Biochemist: The target is a disease resistance N-terminal domain-containing protein from Rosales.

Target sequence: MAEAILFPIAELIIETLGSAAVQEIKSFWNVEDELRELEGTLSTIKAVLIDAEKRQIHEEQVRVWLQRLEDVVYLADDLVDDIVTEGLQRQVMMPEKKKKNVVKKAFSRSYSSWKTLKMFRVLRWL

Starting minibinder: EPPPADDANDPPSQKLLEHLARRMEALGKYPGSRAYRRRLRRVLRALKKAGYPGLYREVYRIYRAA

Modelled complex:
């Protein structure tokens, strides 16, 4: 159930990261390295989901692990949605450079939380 | 077909609306899912913050049906 939806969500996030809107935001906020790491992690998650699909659901530890992976994917989706939505809204309302630090600070806080969760749930898979 | 004057003048608000629509459409294949309802709530929040009450109502109707 959760596995069937996580792969399309991860694909959607990766597509969003490649969009023109995100390309503008990367340069403007200098978050290219952070977003590249996020994209790489999502590609790893897709590979894990493919591997898990080939493995039987009989392993309860794998099922529990996949449920925890769901949280990582949803937090990544929130991160990307927040940065795109906030970036586009600020370009419309406040195109000034002085508000750039506020958005970057909020992104860094959310990114740190996601990175911590990723370390506990994704990188331990291997 | 008359050319609209909004091609190269695509403002950031248009890009925002396209982003939100794409997020809704991608999960619309799974209308009863927790993921789809979660995404609709985030779209509603963004539309309210950006000041699109008409679109907010339209998406809210979809959310209630999901």
């Amino acid at each position: 159930m959760a596995e069937a939806i996580l792969f399309p969500i991860a694909e959607l996030i990766i597509e969003t990261l490649g969009s023109a809107a995100v390309q503008e935001i990367k340069s403007f906020w200098n978050v290219e390295d952070e977003l590249r790491e996020l994209e790489g992690t999502l590609s790893t998650i897709k590979a894990v989901l493919i591997d898990a699909e080939k493995r039987q659901i009989h392993e309860e530890q794998v099922r529990v692990w996949l449920q925890r992976l769901e949280d990582v994917v949803y937090l990544a989706d929130d991160l990307v949605d927040d940065i795109v939505t906030e970036g586009l809204q600020r370009q419309v309302m406040m195109p000034e450079k002085k508000k750039k630090n506020v958005v970057k600070k909020a992104f860094s806080r959310s990114y740190s939380s996601w990175k911590t969760l990723k370390m506990f749930r994704v990188l331990r898979w291997l | 077909e008359p050319p609209p004057a909004d091609d190269a003048n695509d403002p950031p608000s248009q890009k925002l609306l396209e982003h939100l629509a794409r997020r809704m459409e991608a999960l619309g294949k799974y209308p009863g899912s927790r993921a789809y309802r979660r995404r609709l709530r985030r779209v509603l929040r963004a539309l309210k913050k950006a000041g699109y009450p008409g679109l907010y109502r339209e998406v809210y109707r979809i959310y209630r049906a999901a």

Structural biologist: Every structure and effect we discuss is computed rather than measured.

Biochemist: With the starting binder as our template, is Pro12Ala/Arg39Val predicted to bind less or more avidly?

Structural biologist: About equally, so the template stays. The start has no reliable placement on the target. Here Ala12 rests against target Gln91 and Val92, and Val39 against target Thr85, without evident benefit.

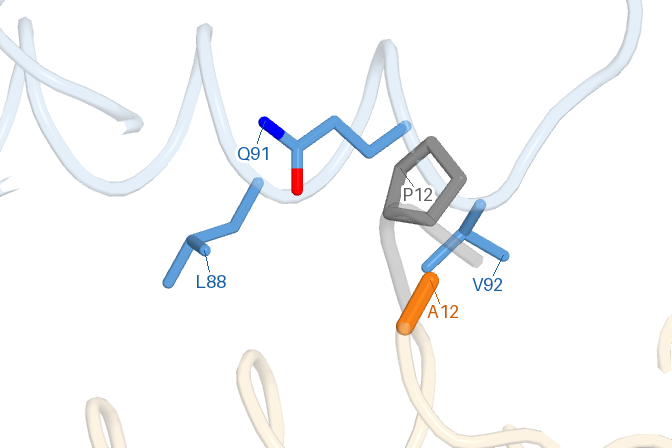
Pro12Ala near target Leu88, Gln91 and Val92, with the old side chain gray, the new orange and target residues blue. The close-ups each come from a single predicted structure, whose polar contacts are dashed; the text counts only contacts that most of the models share.

Biochemist: Which should bind more tightly, Pro12Gln/Leu16Arg/Ala50Ser or the template?

Structural biologist: The template, by prediction. Neither docks convincingly, so contacts cannot explain the difference.

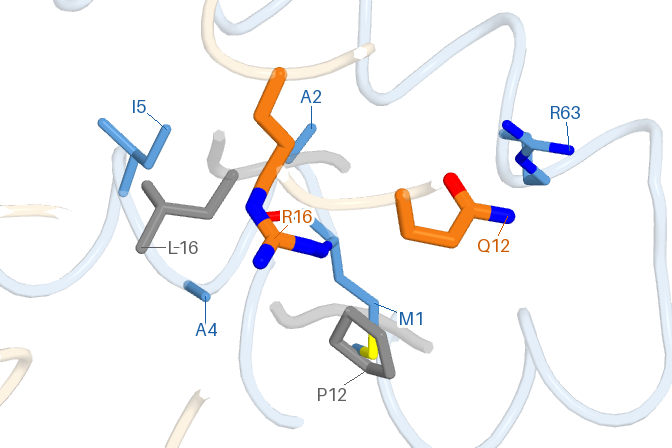
Pro12Gln/Leu16Arg near target Met1, Ile5 and Arg63, with the old binder overlaid on the new pose.

Biochemist: Is Lys15Arg/His19Tyr/Ala35Phe a weaker or stronger predicted partner?

Structural biologist: Far stronger, it appears, and it becomes the template. A defined pose emerges. On the binder's first helix, Arg15 forms a salt bridge with target Glu24, while Tyr19 hydrogen-bonds to target Asp81 and lies against Val84 and Leu88. On the second, Phe35 nestles into a largely hydrophobic target patch including Ile5, Leu6, Ile9 and Tyr74. A ring can bury more surface there than alanine, though the substitutions share the credit.

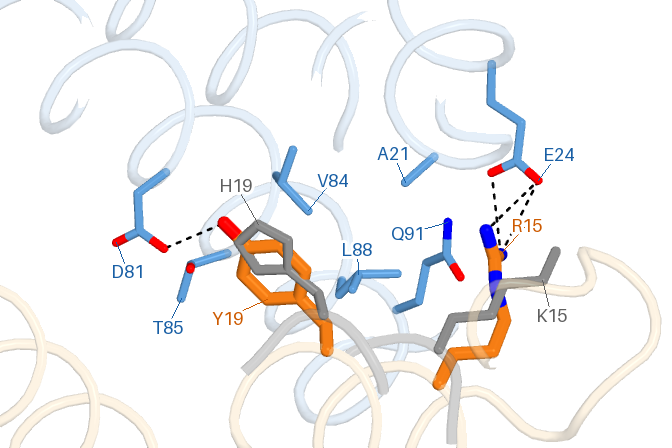
Lys15Arg/His19Tyr beside target Glu24, Asp81, Val84 and Leu88.

Biochemist: True or false: relative to this new template, Pro12Ala/Arg15Lys should favor binding.

Structural biologist: False; predicted binding is about the same, and neither substitution is kept. Ala12 touches target Gln91 and Val92 as proline does. Lys15, still positive, preserves the bridge to target Glu24, although it leaves target Leu88 and binder Asp6 releases target Ala20.

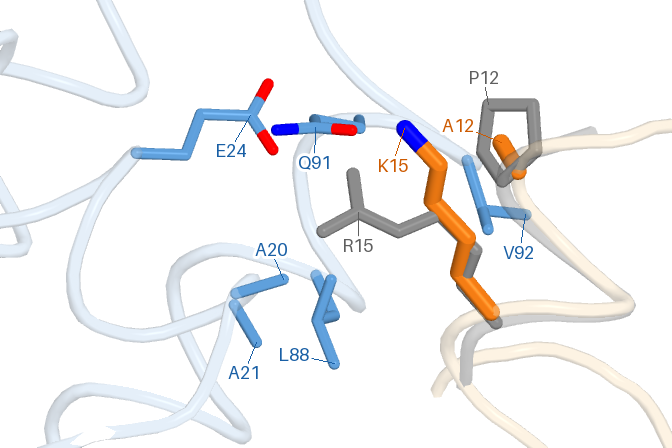
Pro12Ala/Arg15Lys beside target Glu24, Leu88, Gln91 and Val92.

Biochemist: Would you expect Pro12Ala/Tyr19His/Leu27Arg to bind less or more avidly?

Structural biologist: About equally, so the template stands. His19 keeps tyrosine's hydrogen bond to target Asp81 and adds one to Thr85, while Arg27 gives up leucine's contact with target Leu12. The pose shifts, with binder Arg15 losing target Glu24 and binder Arg39 gaining target Asp78, so the changes may cancel.

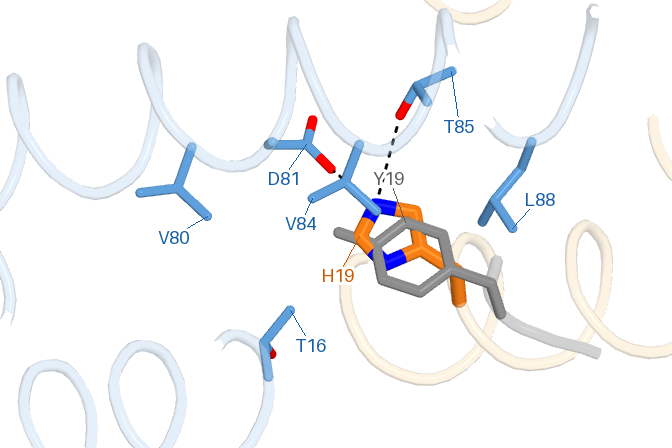
Tyr19His among target Asp81, Val84, Thr85 and Leu88.

Biochemist: Compare Arg23Leu/Arg38Lys/Arg45Ile with the template: which is modelled to bind more tightly?

Structural biologist: The template, by far; this design has no dependable pose. In the template, Arg23 hydrogen-bonds to target Thr16 and pairs with Asp77, which leucine cannot do. Binder Arg38 lies against target Tyr74 and pairs with Asp78, while binder Arg45 has no stable partner. Removing positive charge near an acidic surface plausibly hurts.

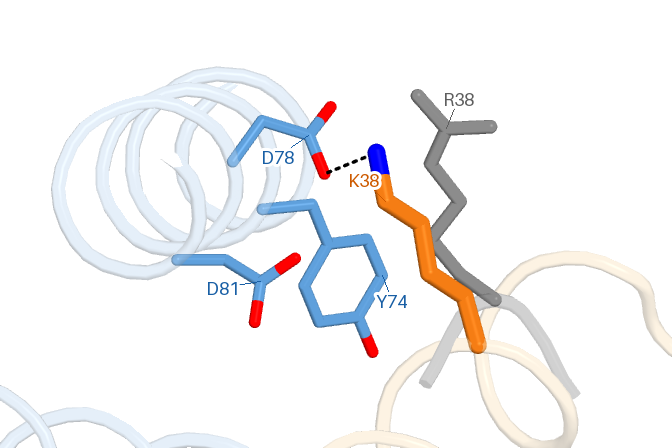
Arg38Lys near target Tyr74, Asp78 and Asp81.

Biochemist: Does Tyr19His/Arg38Met make a weaker or stronger partner?

Structural biologist: Weaker, the prediction says. Met38 still lies against target Tyr74 but loses the salt bridge to Asp78. Binder His19 makes the same contacts as in the earlier, tolerated design, so I suspect the missing charge.

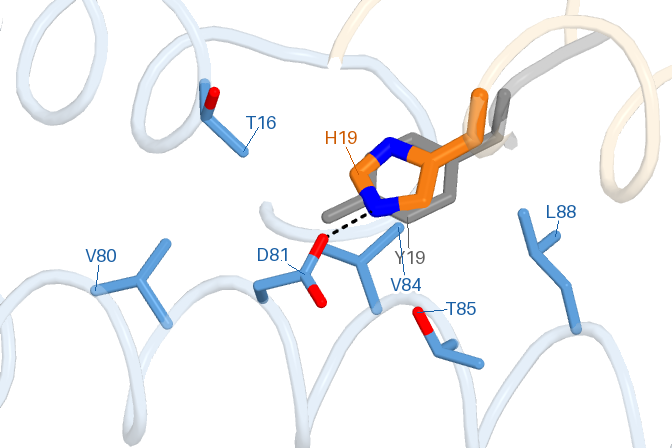
Tyr19His facing target Asp81, Val84, Thr85 and Leu88.

Biochemist: True or false: Tyr19Gln/Leu20Glu/Ser33Thr is expected to favor binding.

Structural biologist: False; predicted binding falls sharply, and the placement becomes uncertain. Gln19 removes the ring that covers target Val84 and Leu88. Binder Leu20 and Ser33 only graze target Thr85 and Ile5, respectively, but Glu20 could be repelled by the acidic target helix.

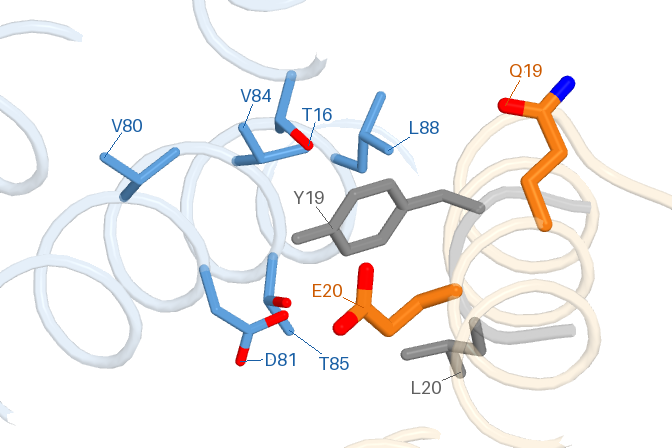
Tyr19Gln/Leu20Glu overlaid on the template's pose, near target Asp81, Val84, Thr85 and Leu88.

Biochemist: Should Ala8Met/Leu20Phe/Arg34Ala bind less or more avidly?

Structural biologist: Far less, as modelled. Binder Arg34 bridges to target Asp71 and leans on Glu70 and Tyr74; alanine loses all of that. Met8 finds no lasting partner, and Phe20, like leucine, just brushes target Thr85. Losing arginine seems the likeliest cause, though it isn't isolated.

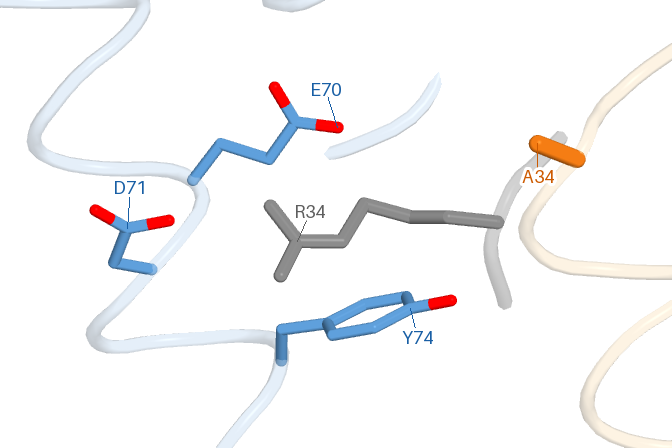
Arg34Ala beside target Glu70, Asp71 and Tyr74.

Biochemist: Between Arg15Tyr/Arg34Tyr/Arg45Met and the template, which is the tighter predicted binder?

Structural biologist: The template, by a wide margin. This design cannot be placed reliably. Neutral tyrosines cannot replace the salt bridges from binder Arg15 and Arg34 to target Glu24 and Asp71, which again suggests that charge matters.

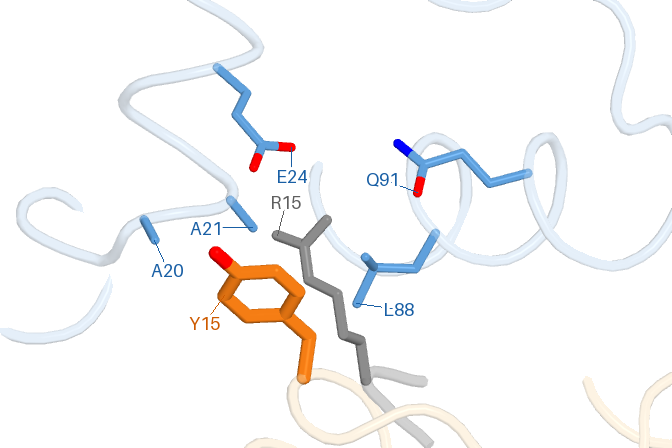
Arg15Tyr overlaid on the template's pose, near target Glu24 and Leu88.

Biochemist: Is Asp6Tyr/Lys49Met computed to be a weaker or stronger partner?

Structural biologist: Much weaker, it appears. Tyr6 loses aspartate's hydrogen bond to the backbone of target Ala20, and Met49 keeps target Gln89 but leaves Met93. The pose also shifts. The Ala20 bond disappears harmlessly in other designs, so that loss alone is a poor explanation.

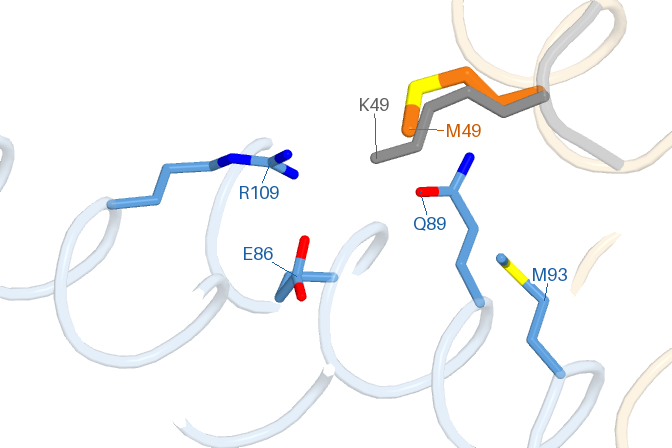
Lys49Met near target Glu86, Gln89 and Met93.

Biochemist: True or false: Pro12Ala/Ser13Ala/Phe35Arg would favor binding.

Structural biologist: False; it is predicted to disfavor binding greatly, leaving no clear pose. Ala12 is tolerated elsewhere, and binder Ser13 only skims target Val92. Suspicion falls on Arg35, which would bring a charge into the hydrophobic patch that phenylalanine occupies.

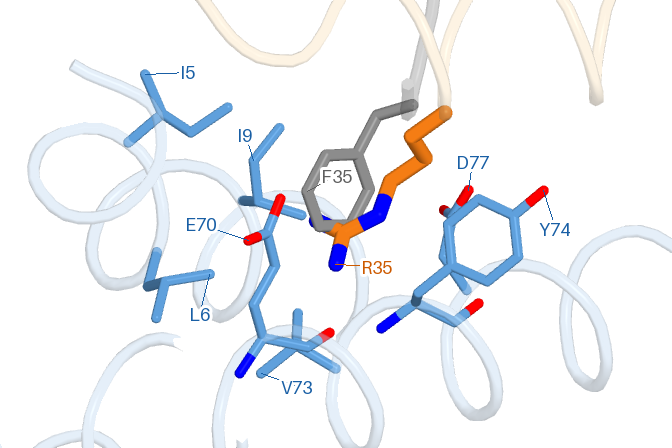
Phe35Arg overlaid on the template's pose, near target Ile5, Leu6, Ile9 and Tyr74.

Biochemist: Do you expect Pro12Leu/Phe35Asp/Arg39Tyr to bind less or more avidly?

Structural biologist: Far less, with no trustworthy placement. Asp35 offers a small, negative group to that same patch, and Tyr39 gives up arginine's salt bridges to target Asp77 and Asp81. Either could be costly.

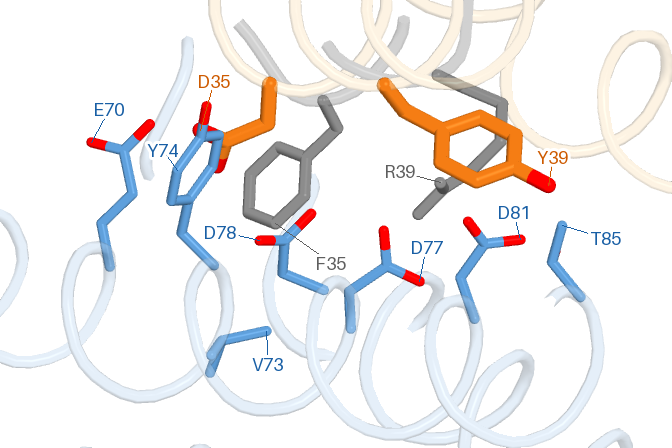
Phe35Asp/Arg39Tyr overlaid on the template's pose, near target Tyr74, Asp77 and Asp81.

Biochemist: Compare Pro3Leu/Pro12Ala with the template: which should hold the target more tightly?

Structural biologist: Pro3Leu/Pro12Ala, by prediction, and it becomes the template. The contacts don't explain why. Binder position 3 has no persistent partner either way, Ala12 retains target Gln91 and Val92, and the links to target Ala20 and Glu24 disappear.

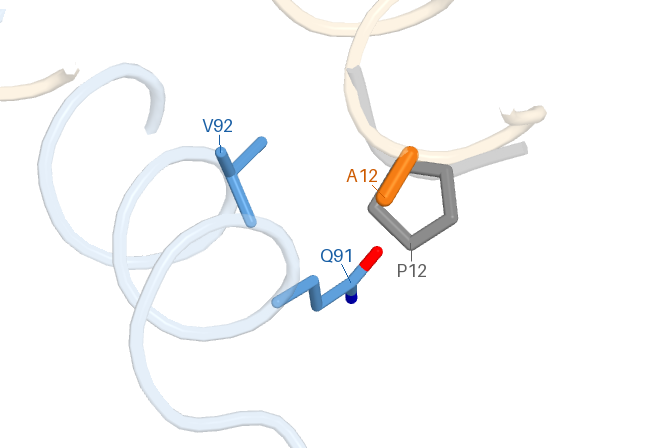
Pro12Ala against target Gln91 and Val92.

Biochemist: Against that template, is Asp6Leu/Tyr30Phe a weaker or stronger partner?

Structural biologist: Far weaker, as computed. Binder position 6 stays unengaged, and Phe30 covers target Ile5, Pro8 and Ile9 as tyrosine does. Elsewhere, binder Arg34 loses target Glu70 and Asp71, but other salt bridges form, so the cause is unclear.

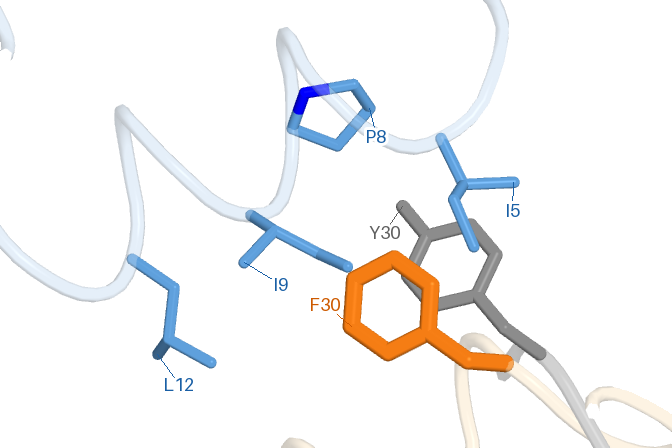
Tyr30Phe beside target Ile5, Pro8, Ile9 and Leu12.

Biochemist: True or false: Asn9Ser/Tyr30Phe/Ala50Val should favor binding.

Structural biologist: False; predicted binding weakens. Binder position 9 remains free, Phe30 keeps the ring's contacts, and Val50 settles against target Gln89, Val92 and Met93, where alanine hardly reaches. Both Phe30 designs fare worse, hinting that the hydroxyl matters, though neither tests it alone.

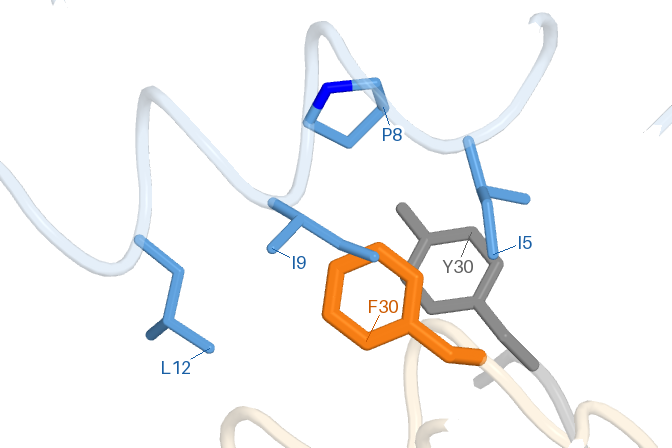
Tyr30Phe facing target Ile5, Pro8, Ile9 and Leu12.

Biochemist: Is Pro4Ala/Leu27Ala/Ala50Val predicted to bind less or more avidly?

Structural biologist: More avidly, making it the template. Ala4, like proline, has no regular partner, and Ala27 loses leucine's contact with target Ile9, but the larger Val50 sits against target Gln89 and Met93. The pose shifts: binder Arg23 trades target Thr16 for a salt bridge to Asp81, and binder Arg42 hydrogen-bonds to the backbone of target Asp78. Both packing and repositioning may contribute.

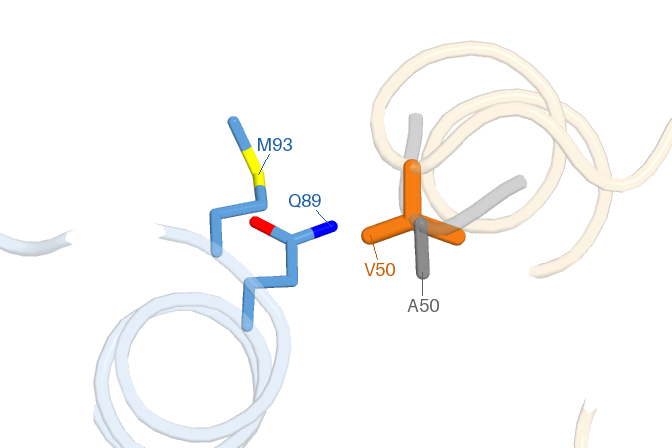
Ala50Val against target Gln89 and Met93.

Biochemist: Which design is best overall?

Structural biologist: That one, predicted to bind far better than the start. It carries Pro3Leu/Pro4Ala/Pro12Ala/Lys15Arg/His19Tyr/Leu27Ala/Ala35Phe/Ala50Val.

Its sequence: EPLAADDANDPASQRLLEYLARRMEAAGKYPGSRFYRRRLRRVLRALKKVGYPGLYREVYRIYRAA

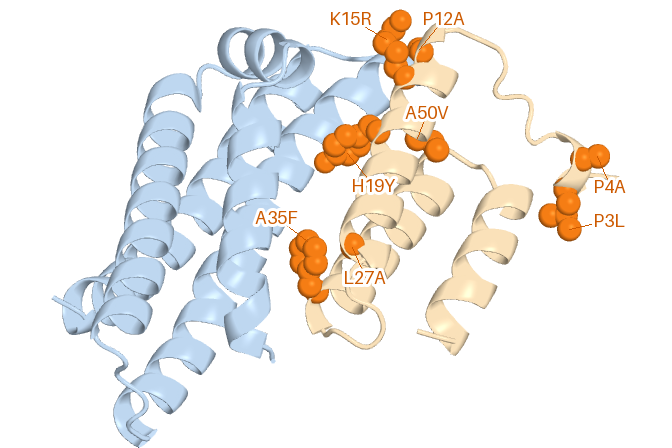
The final complex, with the target pale blue, the binder pale orange and side chains that differ from the start as orange spheres.

Biochemist: What does this target want from a binder?

Structural biologist: The predictions favor positive side chains along its acidic helix, with hydrophobic packing at either end. Binder arginines 23, 34, 38, 39, 42 and 45, with Lys49, pair with target carboxylates running from Glu70 to Glu86.

At one end, they favor aromatic rings: binder Phe35 against target Ile9, Leu12 and Tyr74, and binder Tyr30 against target Ile5 and Pro8. At the other, nonpolar Ala12, Leu16 and Val50 of the binder cover the target between Leu88 and Met93. Binder position 19 suits a ring that can hydrogen-bond to target Asp81, such as tyrosine or perhaps histidine.

They disfavor charge at binder position 35 and removal of the arginines facing the acidic helix, and more tentatively Glu20, Phe30 and Met49. Since the substitutions come in groups, each preference remains an inference.